# An antibody Fv against a bacterial carrier domain

The surface that this antibody Fv covers on its target, a bacterial carrier domain-containing protein, combines a helix bearing exposed leucines with a neighboring loop rich in charged residues. All structures and binding outcomes described here come from computation, not measurement.

Target sequence: MTNEEITGKVQEIFRDVFQAPELVINPEMTANDVDKWDSLTHLTMIARVEEAFGFRFKLKEMVKMKNVGDMLIIINEKVNA

Starting Fv: VH: QVQLQESGPGLVKPSETLSLTCTVSGFSLSGNSWHWVRQAPGKGLEWLGVILSRGLSAYNTPFTSRLTISVDTSKNQFSLKLSSVTAADTAVYYCARRDARGNVHWGQGTLVTVSS VL: EIVLTQSPDFQSVTPKEKVTITCRASQSVRRFLHWYQQKPDQSPKLLIKHASELASGIPSRFSGSGSGTDFTLTINSLEAEDAATYYCQQLKSFSLTFGQGTKLEIK

Predicted starting complex, target first:
């Protein structure tokens, strides 16, 4: 799965979960950049990503995630291993 | 229309475990977050914790050592266990669903009294 | 833990008047604050999402404003059925704390 395919799927999840249909994700993006990215929608987004890519984040991975870029790297490692 | 129904014993002895189940009617547990909130008589609302259908959860900090929230997707239920209860745990316990749009739907609540 | 302090604790109000309830957070919650209404012997009901977004089915006389640490719930023309206790809740950080509540009573 290419980085472009991963990014596209994550962007659609973000648009739906955060109710932001025009959102364009970037690697530096954090919750501070997204109006409806609160603690609950964060959990919902994590669950949606796990479902879409067929894996579970480990606790250590979730703690280390600082931005969307970190998440995309983890997804790439999980789906292309 | 979402139906959420709390069930469990209305009376629990001190030091024992309070156990409640929320039965969900009308749709599956996926795509929502599932919450427990309580309210002591005459007091305000206290958030206890949340669980998603895949088991991802978060708890209110004072309860992390005593509280377990779990989900049973085959029964369309989620549950609460609170160990080592005291009279301070006497409250109305609510289950609640937060949907994908951020709307919140509440059960009717069930009173649990902790008494000898 | 983020503490939410509401003001006032209690207010006796006259129908048709404008009512303002405040919620102050101990640290910034940005706009991640919800408002709930609870009538006697009833379950809570969501009024406002993310500081200012009116929840589905809620009358337009209700509005919310604020960001950071200071938030306001406003009822522009109070109706008798608005007699209730109102709670704010923050969703910035777990634990998802509630304010202590503001009780409105009709004169």

Binder residues are marked HC (heavy chain) or LC (light chain), and unmarked residues belong to the target. Numbering is sequential along each chain. At the start, both chains surround Leu40, HC CDR2 extends past Leu43 toward Arg56, and the light chain covers much of the stretch from Ala31 to Ser39. Each step alters the template, the best design so far, and is compared with it.

## The Leu40 pocket and the adjoining loop

HC Val50Ile makes the design far less likely to bind, by the model. The valine packs against Leu40, whereas the isoleucine variant cannot be placed reliably on the target. Isoleucine is only one carbon larger, which suggests that this pocket wall has little room to spare.

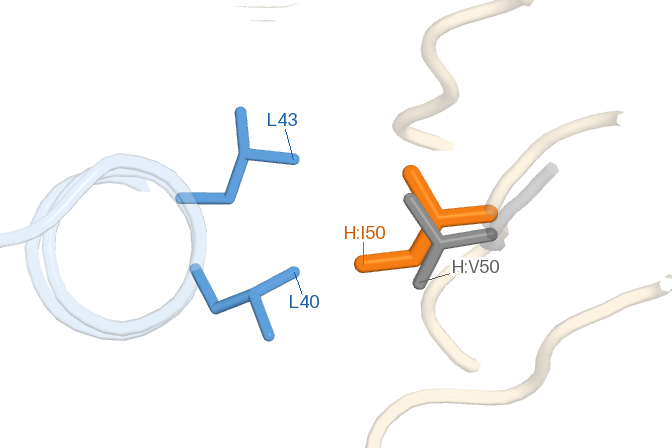
HC Val50Ile is shown with the old side chain in gray, the new one in orange, and target residues Leu40 and Leu43 in blue. The close-ups each come from a single predicted structure, whose polar contacts are dashed; the discussion ignores those that don't recur across predictions.

LC Phe32Tyr comes out behind in the prediction. Phenylalanine lies against Asp35, Lys36, Trp37 and Asp38. Tyrosine gives up the Asp35 packing but hydrogen-bonds to the backbone of Ala31, Val34 and Trp37, while HC Arg101 gains contacts with Asp16 and Gln19. These gains do not explain the outcome, although stripping water from the hydroxyl may cost more than its bonds return.

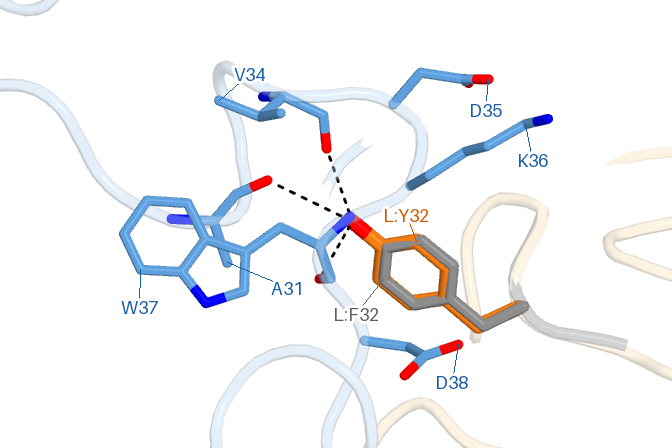
LC Phe32Tyr is shown with Ala31 and the stretch from Val34 to Asp38.

LC Leu96Gln is expected to hurt. Glutamine still touches Leu40 and adds a hydrogen bond to Ser39, but the LC Lys92 backbone loses its own bond to that serine. A polar amide is probably a poorer neighbor for Leu40 than a hydrocarbon.

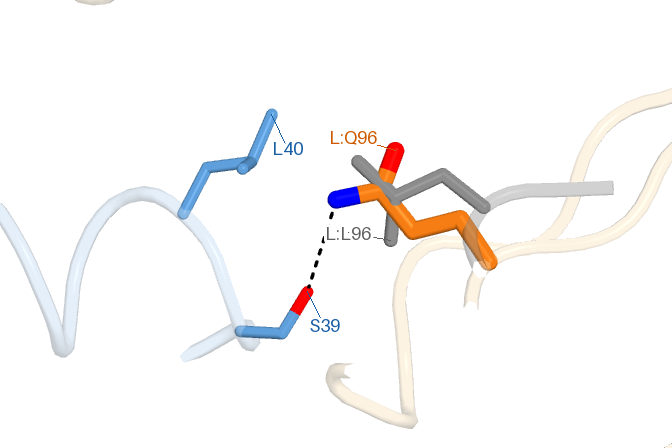
LC Leu96Gln appears beside Ser39 and Leu40.

HC Arg98Leu leaves the prediction about level, and the template is unchanged. Both side chains rest on Leu40, so the arginine may serve here mainly through its aliphatic stem. Elsewhere, backbone bonds to Gln19 and Ser39 appear while LC His50 loses Lys36 and Asp38, changes that may offset each other.

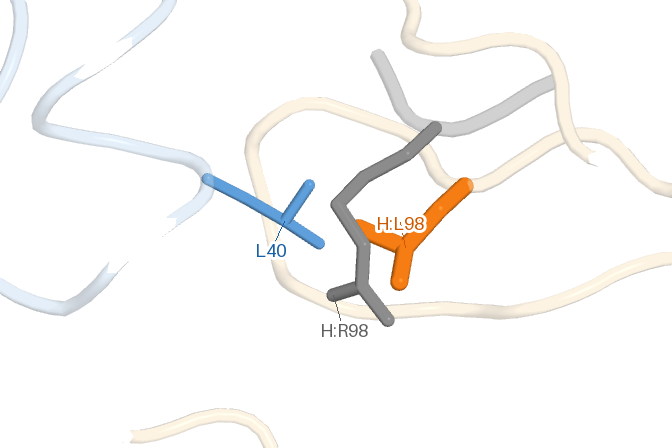
HC Arg98Leu is drawn with Leu40.

## The heavy-chain rim and the pocket walls

The calculation disfavors HC Arg54Tyr. The arginine forms a salt bridge with Glu50, but also lies against the like-charged Arg56. Tyrosine removes both the repulsion and the salt bridge, stays against Arg56 and hydrogen-bonds to Glu51. It plausibly keeps the burden of a large side chain without the compensating ion pair.

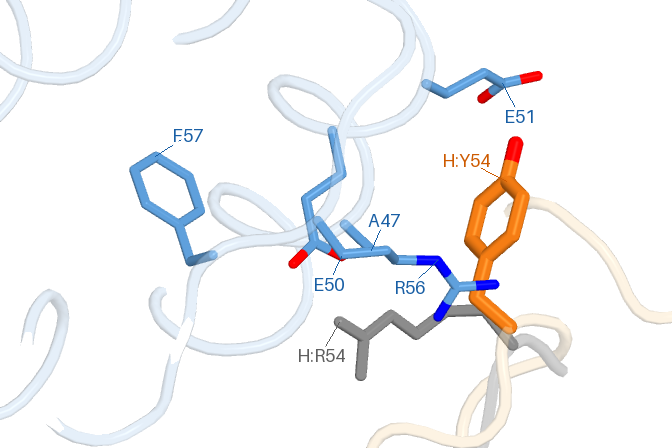
HC Arg54Tyr is shown among Ala47, Glu50, Glu51, Arg56 and Phe57.

LC Leu96Phe is far inferior by the score. The leucine contacts Leu40, and with phenylalanine no dependable complex emerges. Taken with the glutamine result, this suggests that the site needs a nonpolar side chain of modest size.

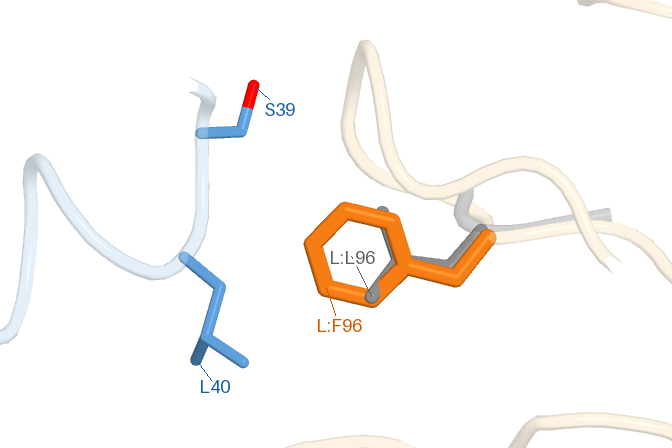
LC Leu96Phe appears with Ser39 and Leu40.

HC Ala100Ser makes little difference to the prediction and is not retained. Alanine only grazes Gln19, while serine hydrogen-bonds to it through the binder's backbone. That bond needs no hydroxyl, so the new side chain seems to add little.

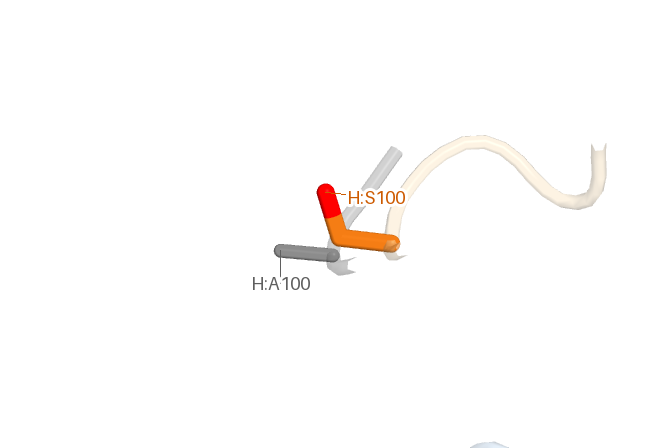
HC Ala100Ser is shown alone, with no target residue near enough to draw.

HC Arg54Ser comes out far ahead in the prediction and becomes the template. Serine gives up the contacts with Glu50 and Arg56 and merely brushes Ala47. HC Leu56 now packs against Ala47 and the HC Ala100 backbone bonds to Gln19, though light-chain hydrogen bonds to Asp38 and the Asn32 backbone are lost. Because tyrosine also removes the positive charge, relief of repulsion cannot be the whole explanation. A small residue probably lets this loop settle against the helix.

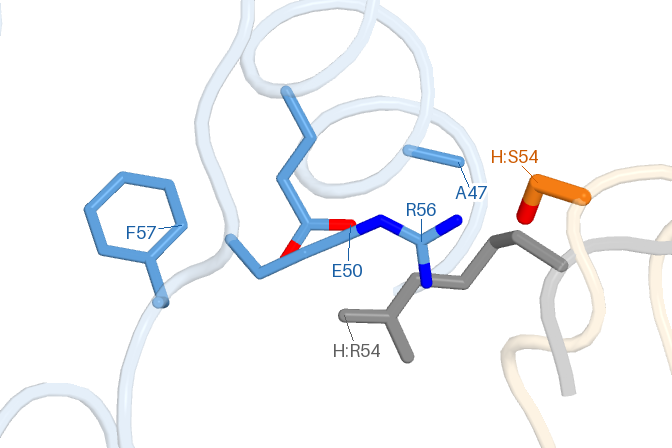
HC Arg54Ser is drawn with Ala47, Glu50, Arg56 and Phe57.

On this template, HC Val50Phe is strongly disfavored by the calculation. Where valine meets Leu40, the aromatic ring leaves the model without a credible bound arrangement. As with isoleucine, crowding is the likely cause.

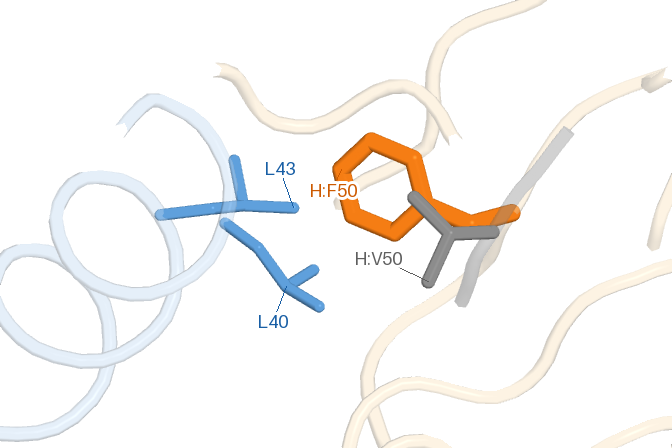
HC Val50Phe is overlaid on the earlier design's pose, beside Leu40 and Leu43.

## Around Ser39 and Gln19

With LC Lys92Asn, the design is much less likely to bind, by the model. The lysine hydrogen-bonds to Ser39 through its backbone, and the variant has no well-defined placement. Asparagine could offer the same backbone bond, so the contacts leave this result unexplained.

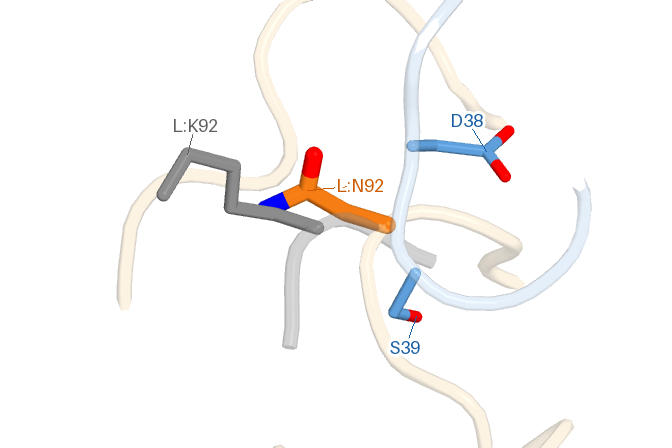
LC Lys92Asn is shown next to Asp38 and Ser39.

HC Ala100Leu is favored by the calculation and joins HC Ser54 in the template. Alanine's contact is a backbone bond to Gln19, whereas leucine reaches Val17 with its side chain. The added nonpolar packing, which serine cannot supply, appears to outweigh the loss of a salt bridge that the previous template makes between HC Arg98 and Asp38.

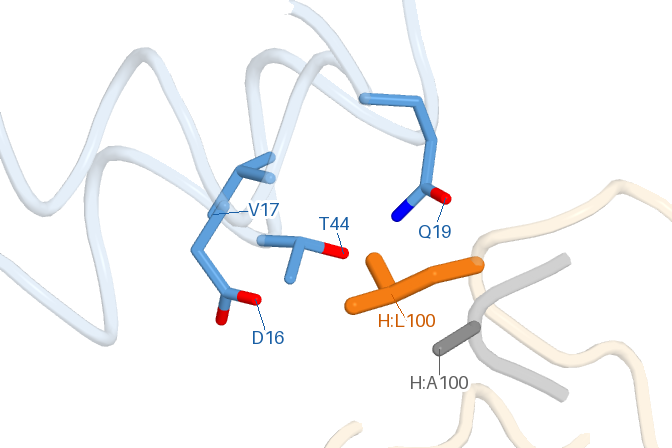
HC Ala100Leu appears among Asp16, Val17, Gln19 and Thr44.

## The loop backbone and the helix face

LC Arg30Lys is inferior by the score. Arginine hydrogen-bonds to the backbone of Ala31 and Val34 and leans on Asn32, while lysine hardly reaches any of them. HC Ser33 also loses contact with Leu40. Since the charge is conserved, the difference probably lies in the guanidinium group, whose reach and spread of donors suit separated backbone carbonyls.

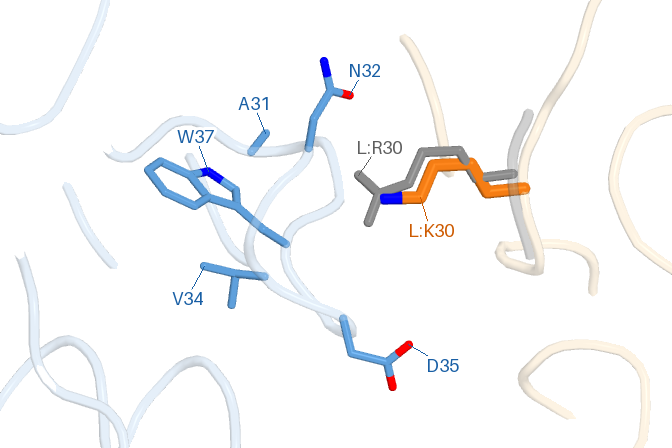
LC Arg30Lys is shown with Ala31, Asn32, Val34, Asp35 and Trp37.

HC Leu56Val falls behind in the prediction. Leucine spans Leu43, Ile46 and Ala47 on the helix, and the shorter valine misses Ile46. Less complete coverage of this nonpolar patch is the likely penalty.

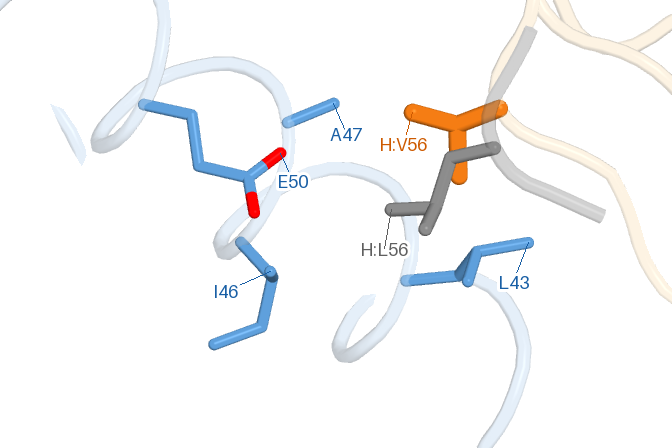
HC Leu56Val is drawn beside Leu43, Ile46, Ala47 and Glu50.

LC Phe32Tyr, now made on the template carrying HC Ser54 and HC Leu100, is expected to hurt greatly. The ring keeps its packing from Asp35 to Asp38 and gains hydrogen bonds to the backbone of Val34, Asp35 and Trp37, but LC Arg30 loses its bond to Val34. Competition for that backbone may add to the cost of burying a hydroxyl. On both templates, extra hydrogen bonds accompany a poorer prediction.

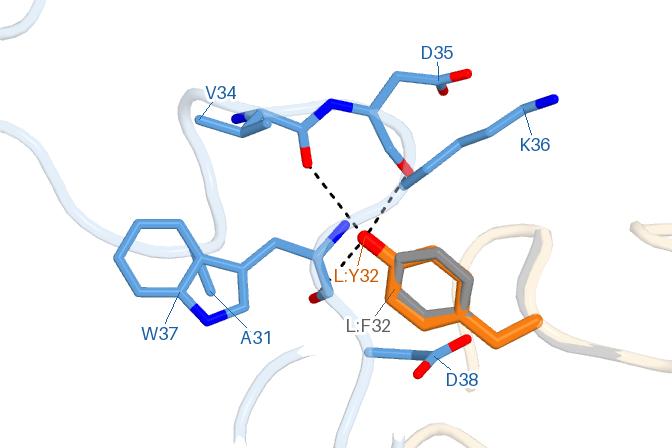
LC Phe32Tyr appears with Ala31, Val34, Asp35, Lys36, Trp37 and Asp38.

The substitution LC Leu91Thr is superior by the score and is carried forward. Leucine presses against both Leu40 and the charged Asp38. Threonine keeps the Leu40 contact and the backbone pairing with Ser39, and offers Asp38 a hydrogen bond, probably a better match for a carboxylate. Nearby, LC Lys92 gains backbone pairing with Ser39 and LC Leu96 gains packing against Leu40, while HC Ser33 loses it.

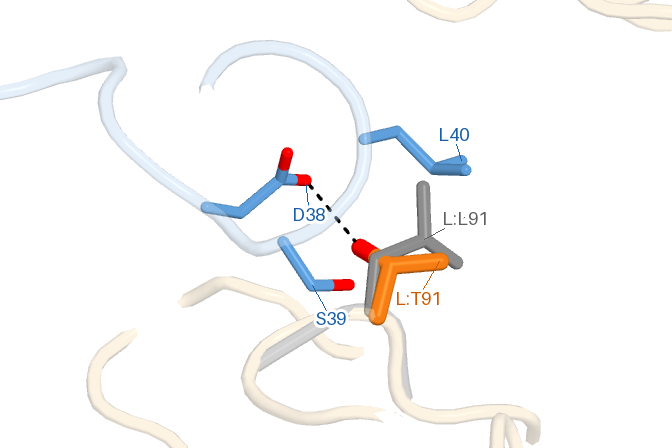
LC Leu91Thr is shown with Asp38, Ser39 and Leu40.

## The interface as a whole

The best design in the series is HC Arg54Ser + HC Ala100Leu + LC Leu91Thr, which is far more likely to bind than the starting Fv, by the model. Its interface is predicted with confidence, and in it HC Leu100 touches both Val17 and Thr44 while its backbone bonds to Gln19.

Final Fv: VH: QVQLQESGPGLVKPSETLSLTCTVSGFSLSGNSWHWVRQAPGKGLEWLGVILSSGLSAYNTPFTSRLTISVDTSKNQFSLKLSSVTAADTAVYYCARRDLRGNVHWGQGTLVTVSS VL: EIVLTQSPDFQSVTPKEKVTITCRASQSVRRFLHWYQQKPDQSPKLLIKHASELASGIPSRFSGSGSGTDFTLTINSLEAEDAATYYCQQTKSFSLTFGQGTKLEIK

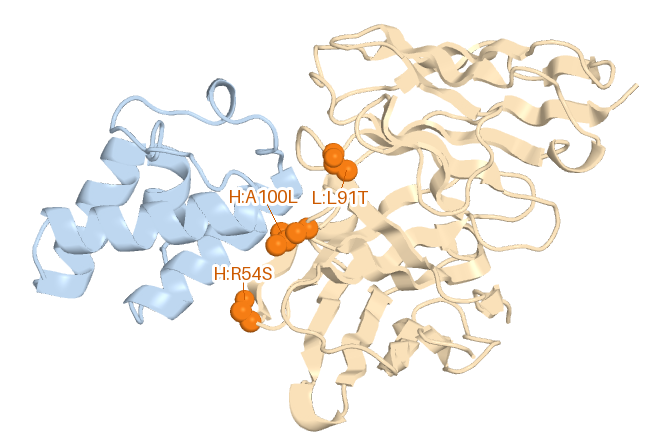
The final complex is shown with the target in pale blue, the binder in pale orange, and the side chains that differ from the start as orange spheres.

The predictions favor a close-fitting enclosure for Leu40, with valine at HC 50 and leucine at LC 96, joined by HC His35, LC Phe94 and either arginine or leucine at HC 98. Along the helix, HC Leu52 covers Leu43, and a leucine at HC 56 extends that cover to Ile46 and Ala47. At the rim, they favor a small residue at HC 54 and a nonpolar one at HC 100 that is long enough to reach Val17.

On the polar side, the predictions favor arginine at LC 30 for the target's backbone, phenylalanine at LC 32 against the loop, threonine at LC 91 for Asp38, and the existing lysine at LC 92, whose backbone pairs with Ser39. They disfavor added bulk at HC 50 or LC 96, a polar amide at LC 96, large side chains at HC 54, shorter ones at HC 56 or LC 30, asparagine at LC 92, and a hydroxyl on the LC 32 ring.